Interviewer: The target is acyl carrier protein from a Rhodospirillaceae bacterium.

Target sequence: MATGTDHQPSPDTFAALYEVIGGFNKTGTVLTPGTRFSEDLNFDSLVVMEFVAEVEDRFDISVPLNLLPDIATIADFAVALEKIVAEDRR

Starting minibinder: SRRRRRRRREEEEAEELLEELLEMLEGGDPSDAEFMEMYELWKQIYRRVKRNPELLDEIIDRILEALGKHPDERFRRFLRRRALRYRARARAAQ

A model of the two together, with the target as the first chain:
């Protein structure tokens, strides 16, 4: 859909997220933008928080945790992450 | 000075947030929402006191003491690791 030219997450953002998730990906699930943290990766709340903390350290940011209930897929998180990074650098 | 008043106000806010966090830590096993709230409270405290290493150390000691009452609880172990990492980050930035 050509109208989807707005800020889609960059390939570099996905690559970084895949690297972090790889440390938690015990099932060996193939990672795609549509991969779901709970249903596909079997993350429980603690694993999600450990993943978030690792992202915070890698990107030197603070992730507002009230966003997490609305995030289901890697793409959802990548969108939120790029927004957080852009706002932090202003 | 205005800078001194702002810092004092931020430190007073951090003490209020710390009281809330310590109260939550006295409870039983946290729900997912409570766990997220406790971690968010910690991050808000850190942001307000990171420029005052002596106060940060005192606050972290109080948090670690409270966490140590239930040392095998998985969420408390997570918070302990994060608090220690932030202490190290703050000391490296001095």
């Amino acid at each position: 859909m050509a109208t989807g030219t707005d800020h889609q997450p960059s390939p570099d953002t996905f690559a970084a997220l895949y690297e972090v998730i790889g440390g938690f990906n015990k099932t060996g699930t193939v990672l795609t933008p549509g991969t779901r943290f709970s249903e596909d990766l079997n993350f429980d709340s603690l694993v999600v928080m450990e993943f978030v903390a690792e992202v915070e350290d890698r990107f030197d940011i603070s992730v507002p945790l009230n966003l997490l209930p609305d995030i289901a897929t890697i793409a959802d998180f990548a969108v939120a992450l790029e927004k957080i990074v852009a706002e932090d650098r202003r | 000075s205005r800078r001194r008043r702002r810092r004092r106000r931020e430190e007073e806010e951090a003490e209020e947030l710390l009281e809330e966090l310590l109260e939550m830590l006295e409870g039983g096993d946290p729900s997912d929402a409570e766990f997220m709230e406790m971690y968010e409270l910690w991050k808000q405290i850190y942001r307000r006191v990171k420029r005052n290493p002596e106060l940060l150390d005192e606050i972290i000691d109080r948090i670690l003491e409270a966490l140590g009452k239930h040392p095998d609880e998985r969420f408390r172990r997570f918070l302990r690791r994060r608090a220690l990492r932030y202490r190290a980050r703050a000391r490296a930035a001095q």

All structures and binding outcomes here are computer predictions, not measurements.

The first candidate has F35V and M36G. On binder helix 2, F35 rests against the target's L46 and M49, and M36 against its L65. Could these mutations cost the binder some grip?

Designer: Yes, the predicted grip loosens sharply, leaving no reliable pose. Both side chains shrink, and glycine may also destabilize the helix.

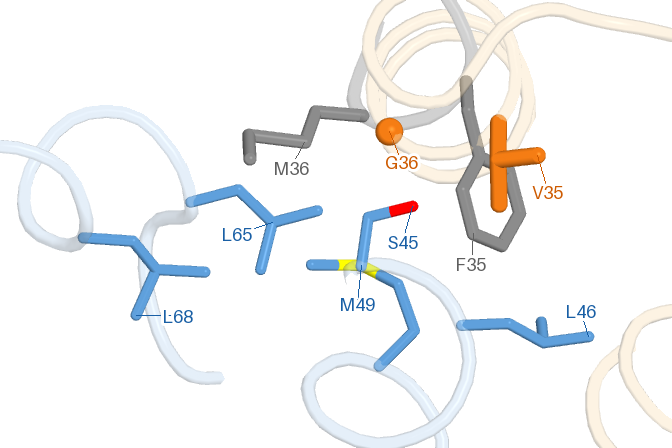
F35V and M36G near target L46, M49 and L65, with old side chains gray, new ones orange and target residues blue. Dashes in these pictures mark polar contacts in a single prediction; the text goes by what most predictions agree on, which may be fewer bonds.

Interviewer: On binder helix 4, F78 lies against target L46, M49, E50 and A53, while R81 and R85 form salt bridges to target E50 and D57. Is combining F78Y, R81S and R85E harmful or helpful?

Designer: Very harmful, apparently: no convincing complex is predicted. Two positive charges disappear and a negative one arrives, which probably suits this acidic surface poorly.

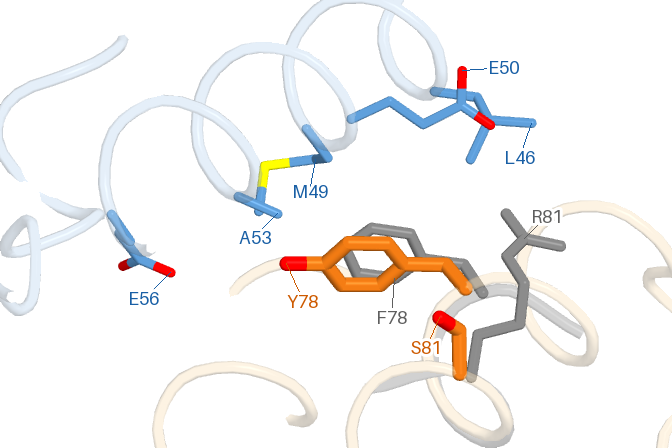
F78Y and R81S laid onto the parent's pose, near target L46, M49, E50 and A53.

Interviewer: Binder Y39 touches target M49 and L65 and hydrogen-bonds to E56. Binder E40 grazes target V63 and L65, and R89 pairs with target D57 and D60. Do Y39F, E40Q, F78Y and R89Q make it stick better?

Designer: No, predicted binding is far worse, with no dependable pose. Losing the Y39 hydroxyl and the R89 charge could both matter.

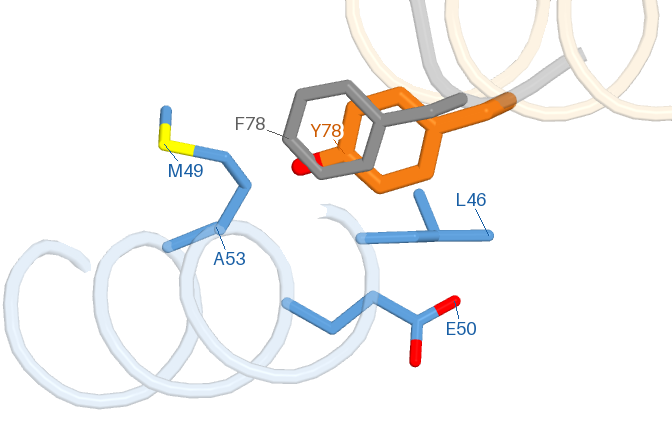
F78Y laid onto the parent's pose, beside target L46, M49, E50 and A53.

Interviewer: Binder R74 forms a salt bridge with target D44 and touches L46. How would you describe the impact of R74K, together with F78W and R81K?

Designer: Negative, most likely. K74 keeps only the contact with target L46, W78 loses target A53, and K81 finds no steady partner. Binder K43 gains packing against target S62, but R89 lets go of target D60. Preserving charge and aromatic character seems insufficient, perhaps because reach and shape matter too.

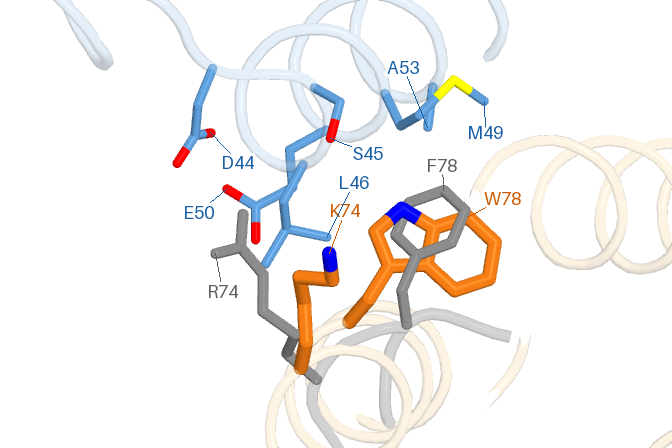
F78W and R74K near target D44, L46, M49, E50 and A53.

Interviewer: Could Y39G and F78Y, changing two rings that touch target M49, weaken the hold?

Designer: Yes, the predicted hold weakens greatly, and no trustworthy pose remains. Glycine removes both the ring and its hydrogen bond. F78Y recurs in these steep declines, but never alone, so its share is unclear.

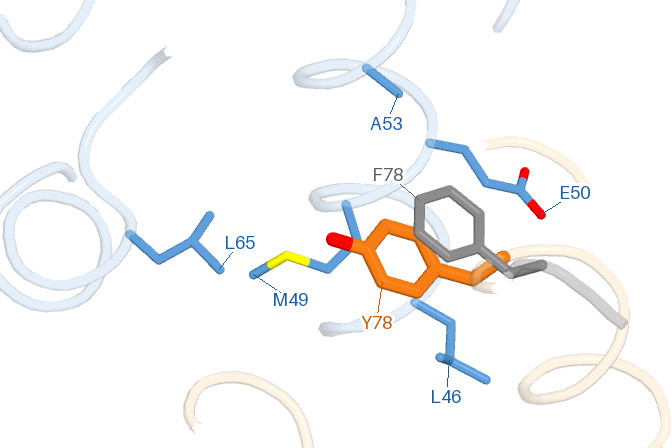
F78Y with target L46, M49, E50, A53 and L65.

Interviewer: Binder K43 forms a salt bridge with target E56 and hydrogen-bonds to S62 and the V63 backbone. Binder F75 touches target L46. Is the set E40D, K43L, F75L and R81K harmful or helpful?

Designer: Very harmful, apparently, with no credible complex predicted. Leucine cannot make any of K43's polar bonds, a plausible cause among the four changes.

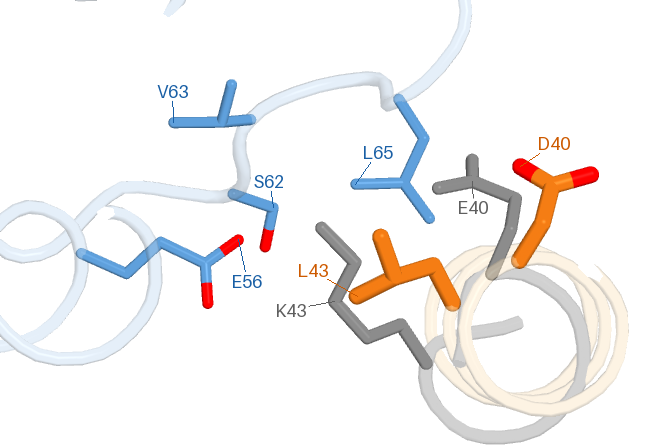
K43L and E40D near target E56, S62, V63 and L65.

Interviewer: Do E40L and F75L, at the binder's light contact with target V63 and L65 and its contact with L46, improve sticking?

Designer: No, predicted binding gets worse. Neither leucine touches the target steadily, although binder R81 gains a salt bridge to target E54. The smaller side chain at 75 may simply fall short.

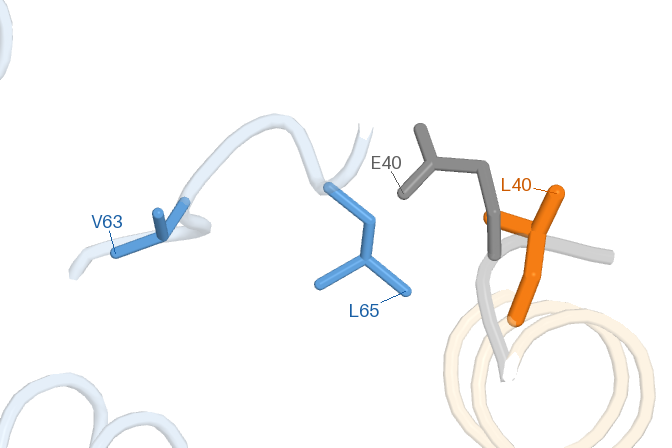
E40L beside target V63 and L65.

Interviewer: What impact do M36D, K43R, R74I and R81H have? The old residues contact target L65, E56, D44 and E50, respectively.

Designer: Strongly negative, most likely; the prediction settles on no reliable pose. The binder trades away two arginines and adds an acid, presumably a poor match for an acidic target.

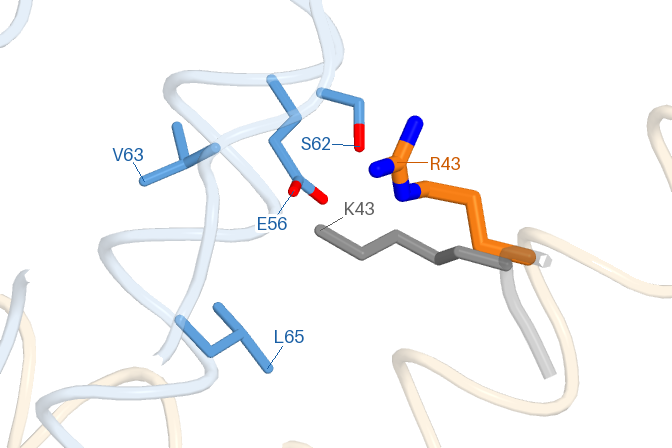
K43R laid onto the parent's pose, near target E56, S62, V63 and L65.

Interviewer: Binder E19 and R47 have no steady target contacts, while R85 and R89 pair with target D57, and R89 also with D60. Could E19G, R47L, R85H and R89K cost some grip?

Designer: No, the predicted grip stays about as before. H85 touches and hydrogen-bonds to target D57, while G19, L47 and K89 make no lasting contact. These outer salt bridges seem negotiable. The starting design remains the parent sequence.

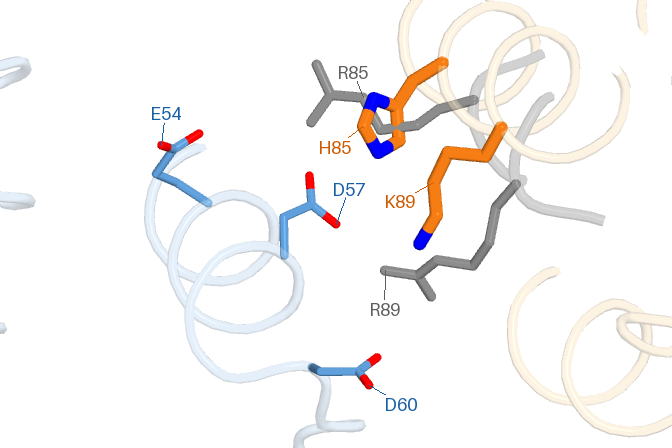
R85H and R89K near target E54, D57 and D60.

Interviewer: Binder R82 touches target A53 and pairs with E56 and D57. Is R82H, along with Y39K and R74H, harmful or helpful?

Designer: Very harmful, apparently: no believable pose is predicted. Histidine is shorter than arginine and mostly uncharged, so the salt bridges probably go, along with the ring packing at 39.

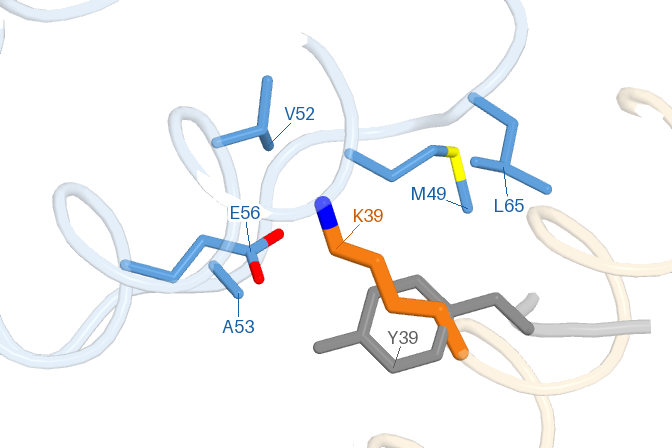
Y39K among target M49, V52, A53, E56 and L65.

Interviewer: Binder K43 and R82 share target E56 as a partner. Do K43Y, F75L and R82Y strengthen binding?

Designer: No, predicted binding falls steeply, without a dependable pose. A likely reason is that target E56 loses both positive partners.

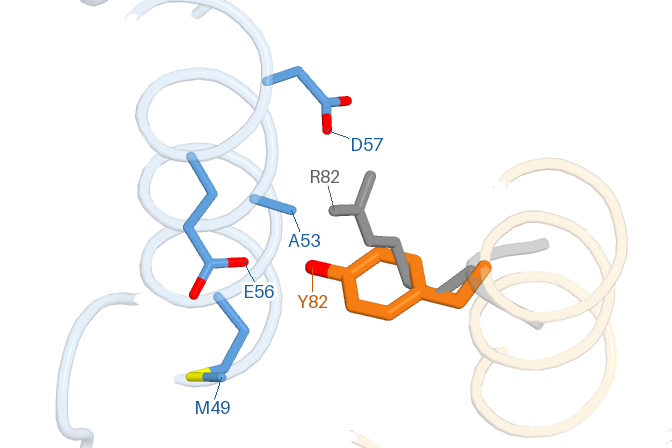
R82Y laid onto the parent's pose, near target M49, A53, E56 and D57.

Interviewer: How about the impact of E20K, G27K, F35Q and K43I? Binder E20 and G27 have no steady contacts, F35 touches target L46 and M49, and K43 bonds to target E56, S62 and V63.

Designer: Strongly negative, most likely, with no convincing complex. Isoleucine cannot supply the lysine's bonds, though these four mutations cannot be separated here.

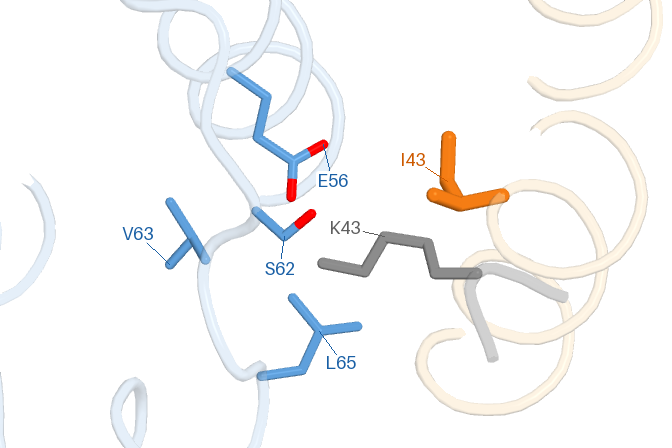
K43I near target E56, S62, V63 and L65.

Interviewer: Could F35Q with E37R loosen the grip? Binder F35 sits on target L46 and M49, and E37 has no steady partner.

Designer: No, the predicted grip tightens greatly, and this becomes the parent sequence. Q35 only brushes target M49, and R37 makes no steady contact. Binder M36 gains target M49, F75 moves from target L46 to M49, and K43 packs against target E56, while R89 loses target D60. Repacking or the added positive charge may help, but the contacts do not explain so large a gain. F35Q alone evidently does not account for the previous decline.

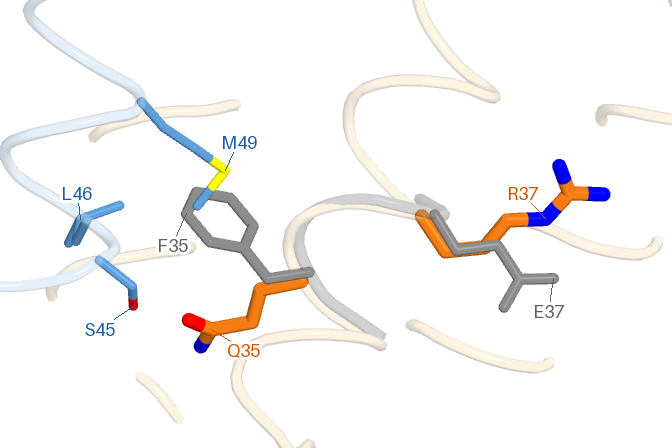
F35Q and E37R with target S45, L46 and M49.

Interviewer: In this parent, binder E40 grazes target V63, P64 and L65, and F75 touches target M49. F78 keeps its patch, and R82 contacts target A53 and D57. Is the set E40G, F75W, F78W and R82E harmful or helpful?

Designer: Very harmful, apparently, as no reliable pose is predicted. E82 would face the like-charged target D57, and two tryptophans may crowd the interface.

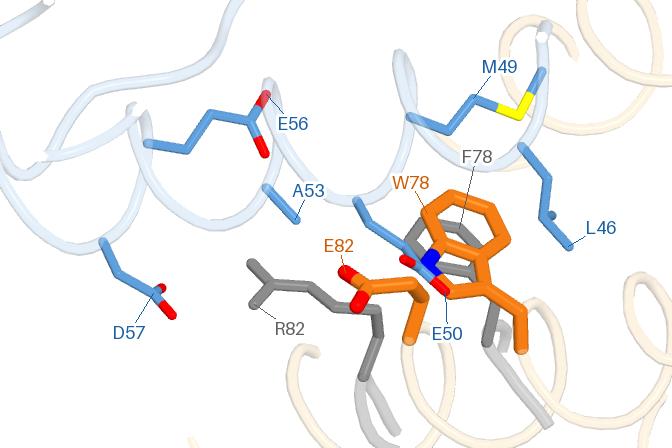
F78W and R82E near target L46, M49, A53, E56 and D57.

Interviewer: Binder M36 now touches target M49 and L68, while M38 and the loop residue H70 have no steady contacts. Do M36K, M38I and H70V make it stick better?

Designer: Yes, predicted binding improves, and all three enter the parent sequence. K36 still rests on target M49; I38 and V70 stay out of contact. Unlike glycine or aspartate, lysine offers a long hydrocarbon stem and a positive tip, which may suit this site, but the credit could be shared.

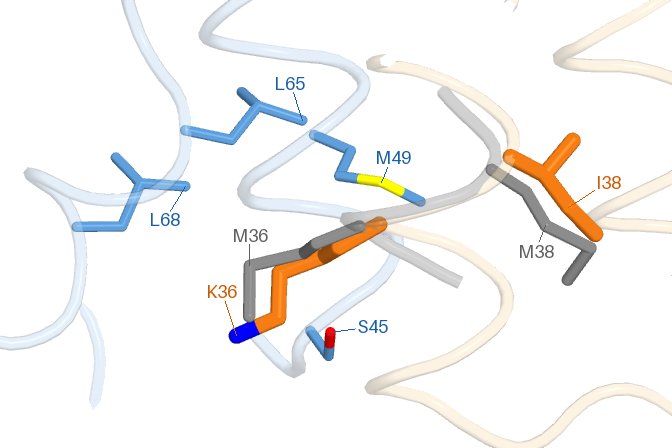
M36K and M38I with target S45, M49, L65 and L68.

Interviewer: Binder E40 now touches target L65, while binder Q44, P71 and Y86 lack steady contacts. What is the impact of E40D, Q44E, P71K and Y86H?

Designer: Positive, most likely, and all four are kept. D40 lies against target P64 and L65 and hydrogen-bonds to the backbone of L65 and N66; the other three make no steady contact. Binder Q35 packs on target M49, and K36 gains target L65 and a hydrogen bond to S45, while R85 loses a salt bridge to target E54. The shorter acid may fit that backbone well, although it did not rescue the earlier candidate containing K43L.

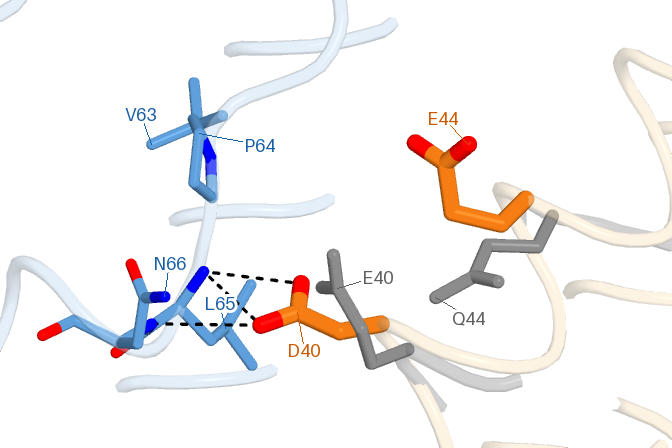
E40D and Q44E with target V63, P64, L65 and N66.

Interviewer: Which design is best overall, and what does this target want?

Designer: That last candidate, predicted to bind far better than the start, with a confidently modelled interface: SRRRRRRRREEEEAEELLEELLEMLEGGDPSDAEQKRIYDLWKEIYRRVKRNPELLDEIIDRILEALGKVKDERFRRFLRRRALRHRARARAAQ

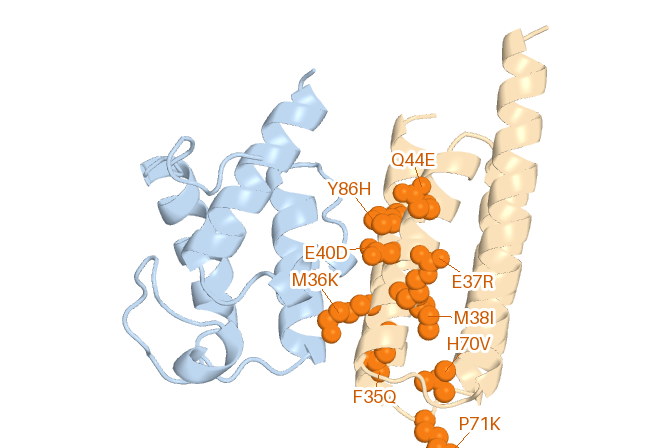
The final complex, with the target pale blue, the binder pale orange and side chains that differ from the start as orange spheres.

Designer: The predictions favor binder helices 2 and 4 covering the target's hydrophobic L46, M49 and L65 with Y39, F75 and F78. Around them, they favor binder K43 bonding to target E56, S62 and V63, R74 pairing with target D44, and R82 with target E56 and D57. The best combination adds glutamine at binder position 35, lysine at 36 and aspartate at 40 against the target's backbone. Binder positions 85 and 89 seem more forgiving.

Since mutations always come in groups, the cautions are inferences: avoid glycine in the contacting helices, replacing the three rings or K43, and putting acids opposite the target's acids.